# Editing a nanobody against a DUF427 protein

The target is a DUF427 domain-containing protein from Rhodospirillales.

Target sequence: MTDESHRAEISMAGEPYVAKVAGVTVARSDRAMVLEEVYGEKSYPPVIYFPREDVAAESLQPTDHHSHCPIKGDASYFTVKADGEALENAAWTYPQPLPQAAAVKGYVAFYPDKVIVERA

Starting nanobody, numbered sequentially along the chain: EVQLLESGGGLVQPGGSLRLSCAASGRGFSLYNMAWFRQAPGKERELVSEIFWNGRTIYADSVKGRFTISRDNSKNTLYLQMNSLKPEDTAVYYCNAERLGLPEPENYWGQGTLVTVSS

The predicted pose of the binder on its target:
């Protein structure tokens, strides 16, 4: 029953967030969601998800990369472009999430070692 | 993307002490759960201790009270202070960095450092 202990919990951030590449804002939202993933007694850093409409459309270029999470579903990826930078596969979305990730359907999240995500 | 390099292993007498270090390269060290595992000859690799991204720690029962895990995020370094060493602690010790929450889980291992506890 290893999958029983693998859970995702989603809540509203309750405050504004921004995502930046090289000082350029690529997303800003008052409606960001926080996803917290746990496995047994282990916890992991929360991930901020932005409504798609709050992400600068010109900053996202879809790629052919995909991945699967057994509790979140199939992720699609974007290259994040800003200020002459192109960060391959630096953002993802779950277009058809599994139930535990339903609240972030179509939202966009960013890899924190490639894109700075912080309170606005 | 993260590379891990252990150091500090060696030969020590029972009752002695060693301090292991694991230097991490790459970005985002503070975002990883870091752990020490060990593998003795003929045995499976086992968890010794883990320190989470938020500083919470866990220890294997066999090392509680004798070993202390710590991390210094400003130096991208994980430590294991090993006191009151026993022959049963003889093993190759491995550094591990792990993260869920990303759409592809990340899990990185060092090459290991040998600790021998022998009279």
């Amino acid at each position: 029953m290893t999958d029983e202990s693998h859970r995702a919990e989603i809540s509203m951030a309750g405050e504004p967030y921004v995502a930046k590449v090289a000082g350029v804002t690529v997303a800003r939202s008052d409606r960001a969601m926080v996803l917290e993933e746990v496995y047994g007694e282990k916890s992991y850093p929360p991930v901020i998800y932005f409504p798609r409409e709050d992400v600068a459309a010109e900053s996202l270029q879809p790629t052919d990369h995909h991945s699967h999470c057994p509790i979140k579903g199939d992720a699609s990826y974007f290259t994040v472009k800003a200020d002459g930078e192109a960060l391959e596969n630096a953002a993802w979305t779950y277009p058809q999430p599994l139930p535990q990730a339903a609240a972030v359907k179509g939202y966009v999240a960013f890899y924190p070692d490639k894109v700075i995500v912080e309170r606005a | 993307e993260v590379q891990l390099l252990e150091s500090g292993g060696g030969l020590v007498q029972p009752g002695g002490s060693l301090r292991l270090s694991c230097a991490a390269s790459g970005r985002g060290f503070s975002l990883y759960n870091m752990a020490w595992f060990r593998q003795a000859p003929g045995k499976e690799r086992e968890l010794v201790s883990e320190i989470f991204w938020n500083g919470r720690t866990i220890y294997a029962d066999s090392v509680k009270g004798r070993f202390t895990i710590s991390r210094d995020n400003s130096k991208n370094t994980l430590y294991l202070q090993m006191n009151s060493l026993k022959p049963e602690d003889t093993a190759v010790y491995y550094c591990n960095a792990e993260r869920l929450g990303l759409p592809e889980p990340e899990n990185y291992w060092g090459q290991g450092t040998l600790v021998t506890v022998s009279s």

All structures here are computer models, and every effect on binding is predicted from them rather than measured.

## 1. Phe52→Asp + Leu100→Ile + Gly101→Lys

The binder's Phe52, in CDR2, rests against target Lys42. In CDR3, Leu100 touches target Glu37, Tyr39 and Tyr44, and the Gly101 backbone hydrogen-bonds to target Glu37 and Lys72. Which way does predicted binding move with these edits?

Sharply downward. The mutant has no reliable modelled placement, so its contacts cannot tell us which edit is responsible. The starting sequence remains the working design.

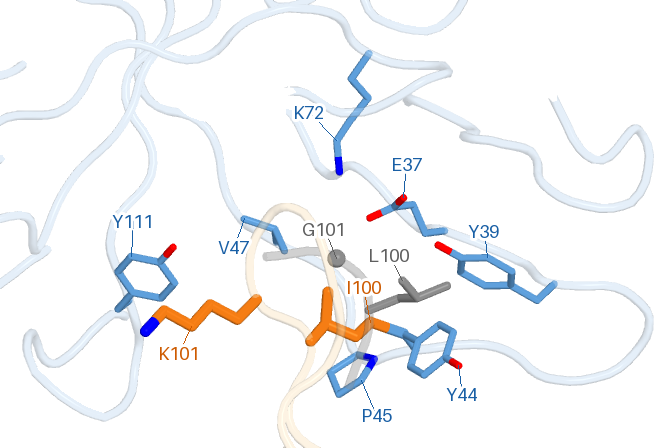
Leu100→Ile + Gly101→Lys near target Glu37, Tyr39, Tyr44 and Lys72, with old side chains gray, new ones orange and target residues blue. Each close-up shows one of several predicted models, with close polar atoms joined by dashes; the description keeps to bonds found in a majority of the models.

## 2. Leu102→Val

Binder Leu102, in CDR3, lies against target Trp92 and Tyr111. Is the valine mutant predicted to bind less well than the working design?

No, far better, and it becomes the working design. Val102 keeps only Tyr111, but binder Pro103 now reaches target Ala75, Leu31 meets target Asp113, and Arg27 hydrogen-bonds to that aspartate's backbone. A shorter hydrophobic side chain may let the surrounding loops settle more closely.

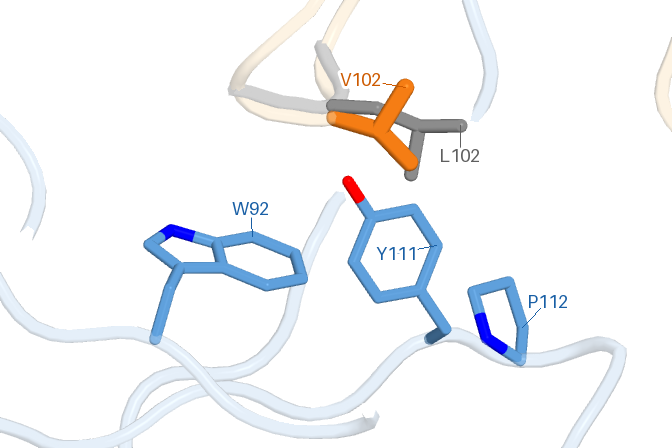
Leu102→Val beside target Trp92, Tyr111 and Pro112.

## 3. Trp53→Tyr + Arg99→Ile + Leu100→Arg

Binder Trp53, in CDR2, covers target Tyr44, Pro45 and Pro46. In CDR3, Arg99 forms a salt bridge with target Asp113, and Leu100 touches target Glu37 and Tyr44. Would these edits change the modelled binding?

Yes, it weakens, and they are dropped. Tyr53 keeps the tryptophan's partners, adding target Ser43 and a hydrogen bond to the Tyr44 backbone. Ile99 cannot form the salt bridge, however, and Arg100 brings a positive charge close to target Lys42. Either could contribute to the loss.

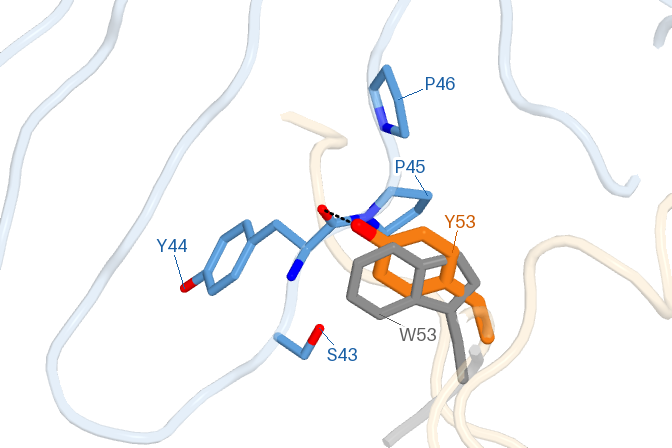
Trp53→Tyr beside target Ser43, Tyr44, Pro45 and Pro46.

## 4. Gly28→Asn + Leu31→His + Asn33→Ser

In the binder's CDR1, Gly28 grazes target Asp113, Leu31 leans on target Pro112 and Asp113, and Asn33 touches target Tyr44 while hydrogen-bonding to the Ser43 backbone. Is this mutant expected to bind more tightly or more loosely?

Much more loosely, so the working design stands. Asn28 and Ser33 make no lasting contact, and His31 only brushes Pro112. Binder Glu98 also loses its hold on target Tyr44, suggesting that the combined disruption spreads beyond CDR1.

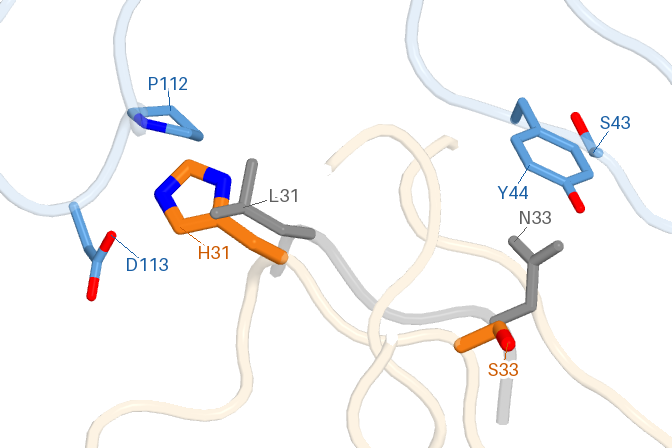
Leu31→His + Asn33→Ser with target Ser43, Tyr44, Pro112 and Asp113.

## 5. Arg27→Pro + Leu31→Lys + Phe52→Val

Binder Arg27, in CDR1, hydrogen-bonds to the backbone of target Asp113. Leu31 touches target Pro112 and Asp113, and Phe52 meets target Lys42. What is the predicted effect of replacing all three?

Strongly unfavourable, and the mutant is set aside. Pro27, which cannot donate a hydrogen bond, scarcely reaches Asp113. Lys31 moves to target Pro45, while Val52 still touches Lys42. A looser CDR1 grip around Asp113 is a plausible cause, though no edit is tested alone.

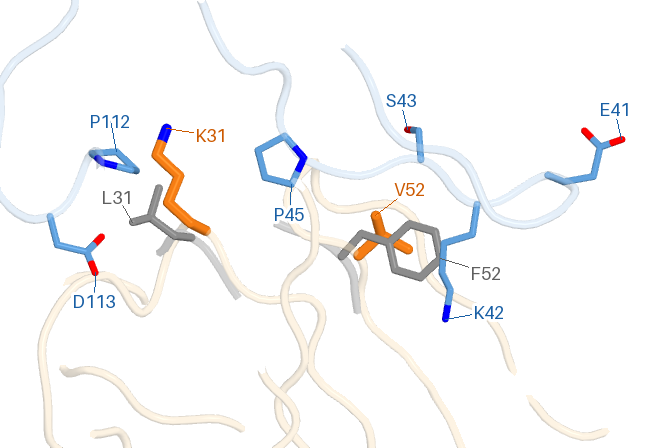
Leu31→Lys + Phe52→Val with target Lys42, Pro45, Pro112 and Asp113.

## 6. Glu104→His

Binder Glu104, in CDR3, hydrogen-bonds to target His65 and lies against Ser67. Will the target be bound less tightly in the model after this edit?

Yes, less tightly, so glutamate stays. His104 loses both partners and only skims target Tyr77, and binder Arg27 loses its hydrogen bond to target Asp113. The ring probably cannot reproduce the way glutamate's flexible arm presents a hydrogen-bond acceptor.

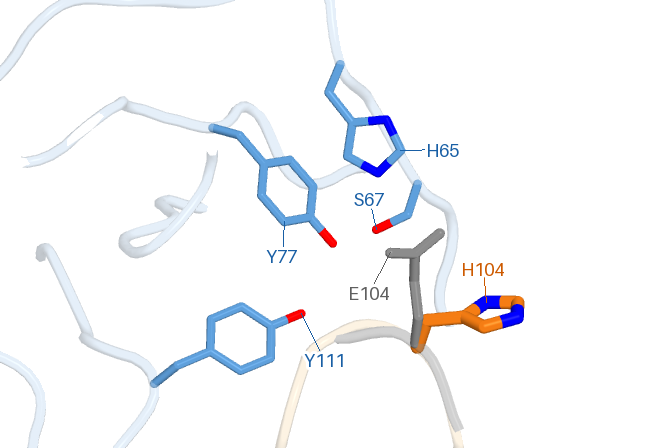
Glu104→His near target His65, Ser67 and Tyr77.

## 7. Trp53→Arg + Val102→Glu + Glu104→Leu

Binder Trp53 covers target Tyr44, Pro45 and Pro46, Val102 touches target Tyr111, and Glu104 engages target His65 and Ser67. In which direction do these edits send predicted binding?

Steeply down, and none is kept. The model finds no dependable way to seat the mutant. Putting charges at two hydrophobic contacts while removing a hydrogen-bonding group may be too much, but the individual costs are unknown.

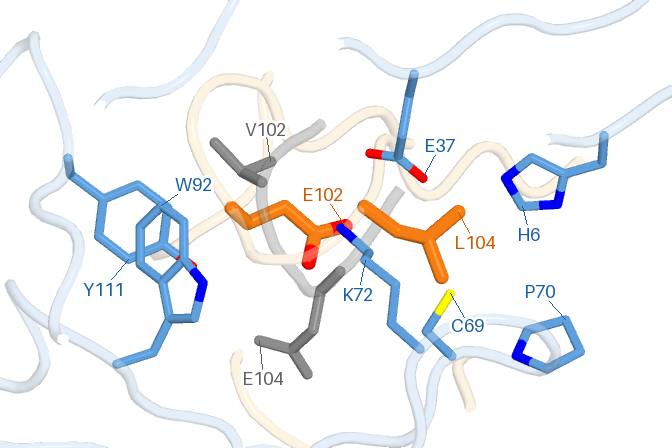
Val102→Glu + Glu104→Leu with target residues including Lys72, Trp92 and Tyr111.

## 8. Arg56→Thr

Binder Arg56, in CDR2, forms a salt bridge with target Glu41 and hydrogen-bonds to its backbone. Does the threonine mutant bind less well in the prediction?

No, about as well, and the working design keeps arginine. Thr56 has no persistent contact with the target, so the lost interactions seem to be worth little. Water may compete for these groups, as it often does for surface salt bridges.

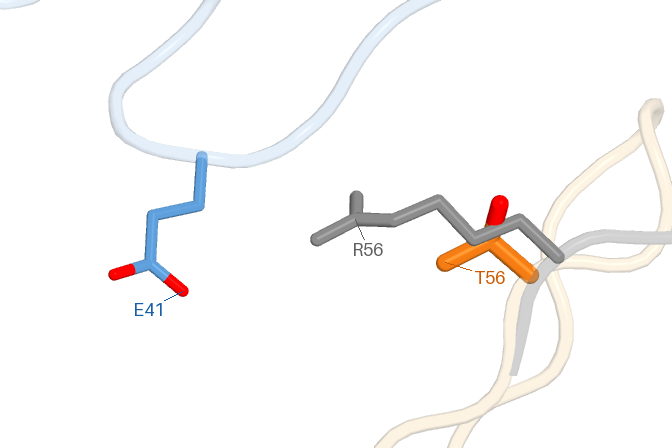
Arg56→Thr near target Glu41.

## 9. Arg99→Phe

Binder Arg99 pairs its positive charge with target Asp113. Would phenylalanine here make any difference to predicted binding?

Yes, binding becomes far weaker, and the edit is discarded. Phe99 rests on target Pro45 and Pro112 without a salt bridge. CDR1 contacts change too: Arg27 loses its hydrogen bond to target Asp113, Leu31 leaves that residue, and Asn33 leaves target Tyr44. Arginine may help organise this whole patch in a way the ring cannot.

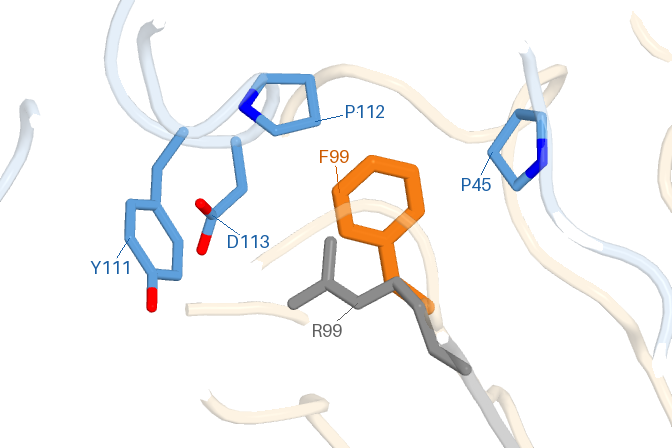
Arg99→Phe among target Pro45, Tyr111, Pro112 and Asp113.

## 10. Glu98→Ser

Binder Glu98, in CDR3, forms a salt bridge with target Lys42 and both touches and hydrogen-bonds to target Tyr44. Is the serine mutant modelled as a tighter or a looser binder?

Looser, so Glu98 is retained. Ser98 makes only glancing contact with Tyr44. It is probably too short to replace the hydrogen bond, and it has no charge to offer the lysine.

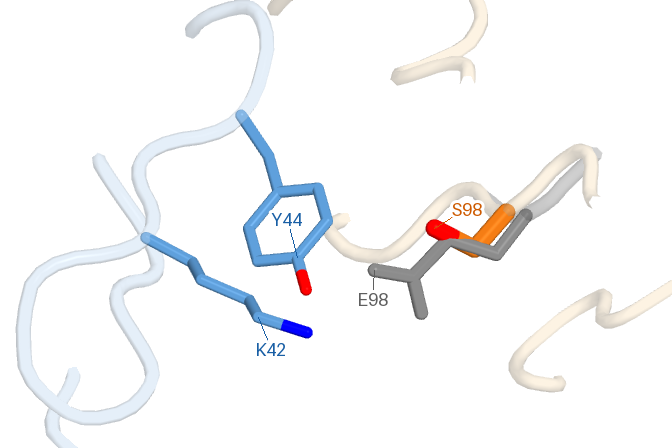
Glu98→Ser beside target Lys42 and Tyr44.

## 11. Arg99→Lys

This edit keeps the positive charge with which binder Arg99 engages target Asp113. How would you describe its predicted effect?

Unfavourable, and arginine stays. Lys99 does form the salt bridge, yet the same CDR1 contacts disappear as with phenylalanine. Charge alone seems insufficient: arginine's longer reach and flat guanidinium group may hold the neighbouring residues in place.

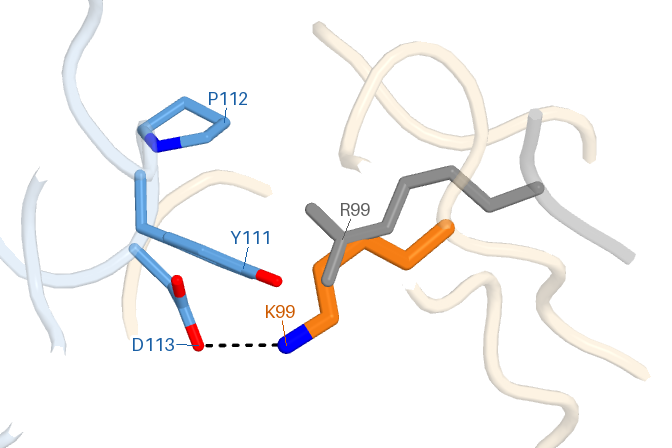
Arg99→Lys near target Tyr111, Pro112 and Asp113.

## 12. Trp53→Lys

Binder Trp53 spreads its rings across target Tyr44, Pro45 and Pro46. Will predicted binding be less tight with lysine here?

Yes, much less tight, and the working design is unchanged. This single edit leaves the model without a trustworthy binding arrangement. Tyrosine and proline rings pair well with a flat aromatic face, which a flexible, charged chain presumably cannot replace.

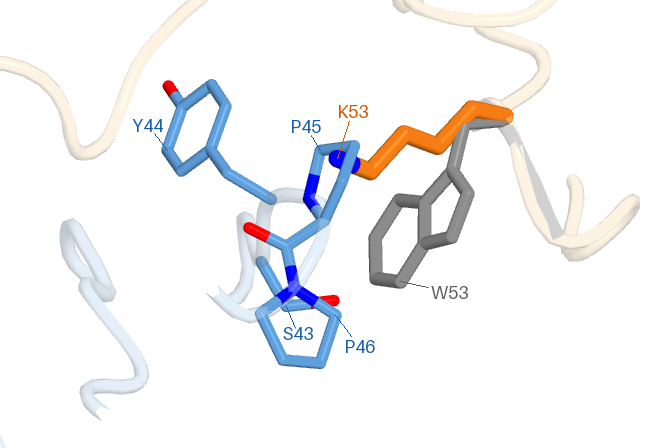
Trp53→Lys, laid onto the working design's pose, with target Ser43, Tyr44, Pro45 and Pro46.

## 13. Trp53→Tyr

The same binder tryptophan, lying over target Tyr44, Pro45 and Pro46, now becomes tyrosine with no accompanying edit. Which way does computed binding move?

It stays about level, and Trp53 is retained. Tyr53 gives up Pro46 but touches target Ser43, Tyr44 and Pro45, and hydrogen-bonds to the Tyr44 backbone. Either aromatic appears adequate, which suggests that mutant 3 suffered from its edits at positions 99 and 100.

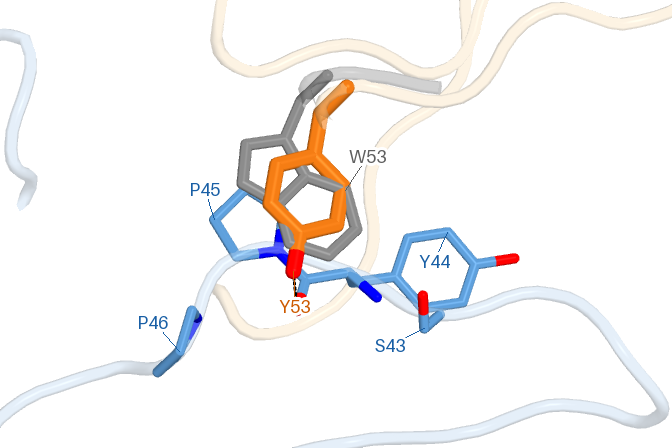
Trp53→Tyr against target Ser43, Tyr44, Pro45 and Pro46.

## 14. Trp53→Tyr + Glu98→Asp + Pro103→Lys

Binder Trp53 covers target Tyr44, Pro45 and Pro46, and Glu98 holds target Lys42 and Tyr44. Pro103, in CDR3, nestles among target Ala75, Tyr77, Trp92 and Tyr111. Is this mutant expected to bind less well than the working design?

Yes, less well, and it is not carried forward. Tyr53 still touches Tyr44 and Pro45, and Asp98 preserves glutamate's interactions. Lys103, however, moves to target His68 and Cys69, with its backbone hydrogen-bonded to target Tyr39, and the binder shifts. Losing proline from the aromatic cluster is a likely contributor, though the shorter Asp98 may also matter.

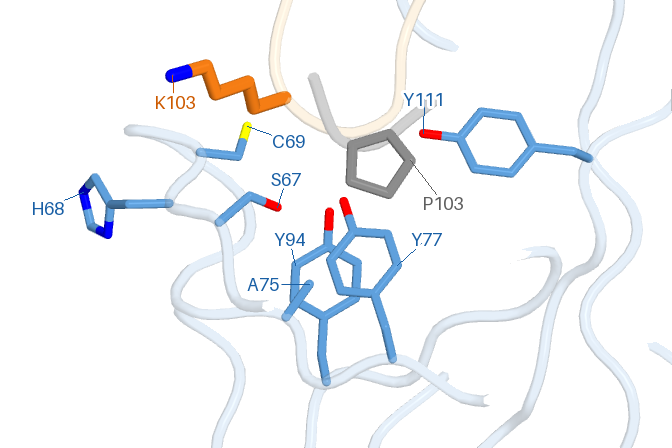
Pro103→Lys with target His68, Cys69, Ala75, Tyr77 and Tyr111.

## 15. Asn33→Tyr + Ile58→Leu + Pro103→Thr

Binder Asn33 engages target Ser43 and Tyr44, Ile58 in CDR2 just grazes target Glu41, and Pro103 sits in the target's aromatic cluster. Would these edits alter predicted binding?

Yes, it becomes much weaker, and they are left behind. Tyr33 keeps asparagine's partners and adds target Lys42, while Leu58 makes no stable contact. Thr103 moves to target Ser67, His68 and Cys69, and the binder shifts again. The resemblance to mutant 14 suggests that proline helps set the loop's position, although neither mutant isolates it.

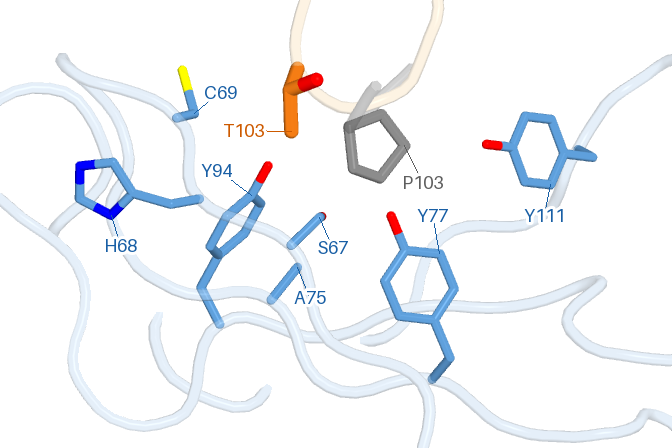
Pro103→Thr with target Ser67, His68, Cys69, Tyr77 and Tyr111.

## 16. Glu104→Asp

Binder Glu104 reaches target His65 and Ser67, and aspartate offers the same charge on a shorter arm. Does the model favour tighter or looser binding?

Far looser, so glutamate remains. Asp104 still hydrogen-bonds to His65 and adds a bond to target Tyr77, but loses Ser67, while binder Leu31 loses target Asp113. These contacts do not readily explain so large a drop. Perhaps the shorter arm makes its bonds only by straining the loop.

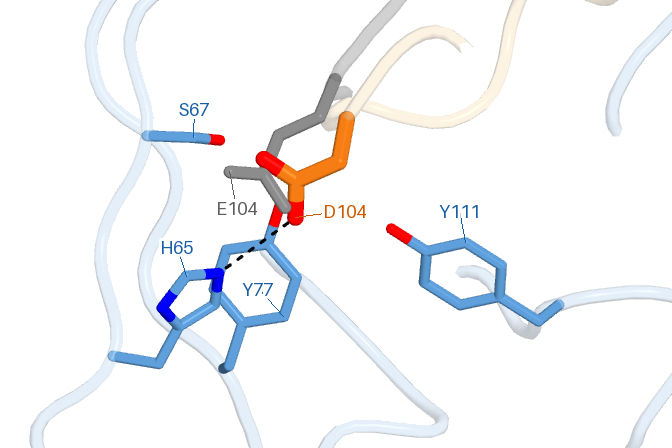
Glu104→Asp near target His65, Ser67 and Tyr77.

## 17. Glu50→Ala + Leu100→Ile + Gly101→Asn

Binder Glu50, in CDR2, forms a salt bridge with target Lys42. Leu100 touches target Glu37 and Tyr44, and the Gly101 backbone hydrogen-bonds to target Glu37 and Lys72. What effect are these edits predicted to have?

A favourable one, and this mutant becomes the working design. Ala50 has no regular contact, but Ile100 adds target His6 and Tyr39 to leucine's partners. Asn101 trades glycine's bonds for contact with target Tyr44 and Val47 and a hydrogen bond to the Pro45 backbone. Fuller packing may outweigh the lost salt bridge, though the credit belongs to the set. Ile100 also appeared in mutant 1, so its company evidently matters.

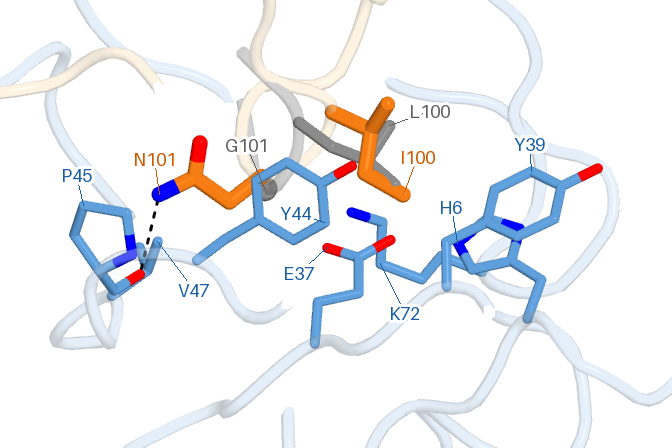
Leu100→Ile + Gly101→Asn with target His6, Glu37, Tyr39, Tyr44, Pro45 and Val47.

## 18. Phe52→Leu

In the new working design, binder Phe52 lies against target Glu41 and Lys42. Will the target be bound less tightly in the prediction after this edit?

No, more tightly, and leucine is kept. Leu52 touches only Lys42, so added contact does not explain the gain. It may fit the lysine's hydrocarbon stem more comfortably than a rigid ring does, while reaching further than the valine in mutant 5.

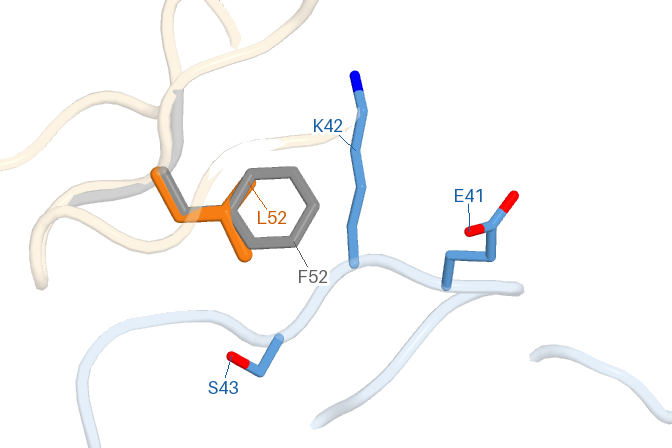
Phe52→Leu beside target Glu41, Lys42 and Ser43.

## What this target wants from a binder

The best design overall carries Glu50→Ala + Phe52→Leu + Leu100→Ile + Gly101→Asn + Leu102→Val. It is predicted to bind far better than the starting nanobody, with a confidently modelled interface.

Final sequence: EVQLLESGGGLVQPGGSLRLSCAASGRGFSLYNMAWFRQAPGKERELVSAILWNGRTIYADSVKGRFTISRDNSKNTLYLQMNSLKPEDTAVYYCNAERINVPEPENYWGQGTLVTVSS

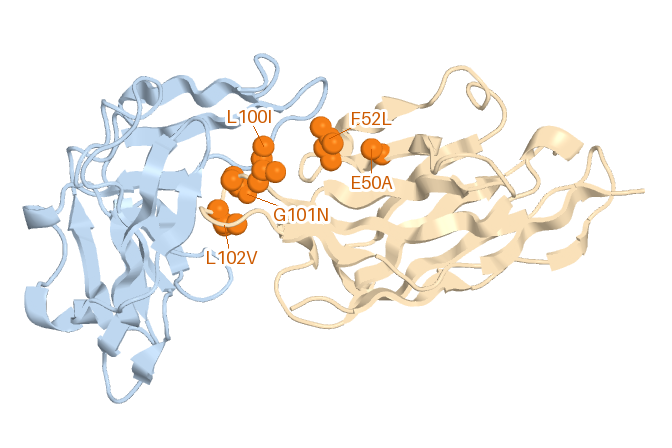
The whole final complex, with the target pale blue, the binder pale orange and side chains that differ from the start as orange spheres.

Around the target loop from Lys42 to Pro45, the predictions favour an aromatic at binder position 53, leucine at 52 and an acidic side chain at 98, where glutamate links target Lys42 and Tyr44. Binder Ile100 and Asn101 extend the contact around target Tyr44, though they are supported only as a set with Ala50.

At the target's aromatic cluster, the predictions favour compact hydrophobic residues: binder Val102 and, on less direct evidence, Pro103. Nearby, target His65 is best met by a full-length glutamate at binder position 104. Target Asp113 is best met by binder Arg99. CDR1 fares best with Arg27, Leu31 and Asn33 intact, although these are changed only in combinations.

The models argue against a positive charge in place of the aromatic at binder position 53, and against assuming that lysine can stand in for Arg99 or aspartate for Glu104. Binder Arg56, by contrast, can give up its salt bridge at little predicted cost. Across this interface, the fit of a side chain appears to matter more than charge pairing alone.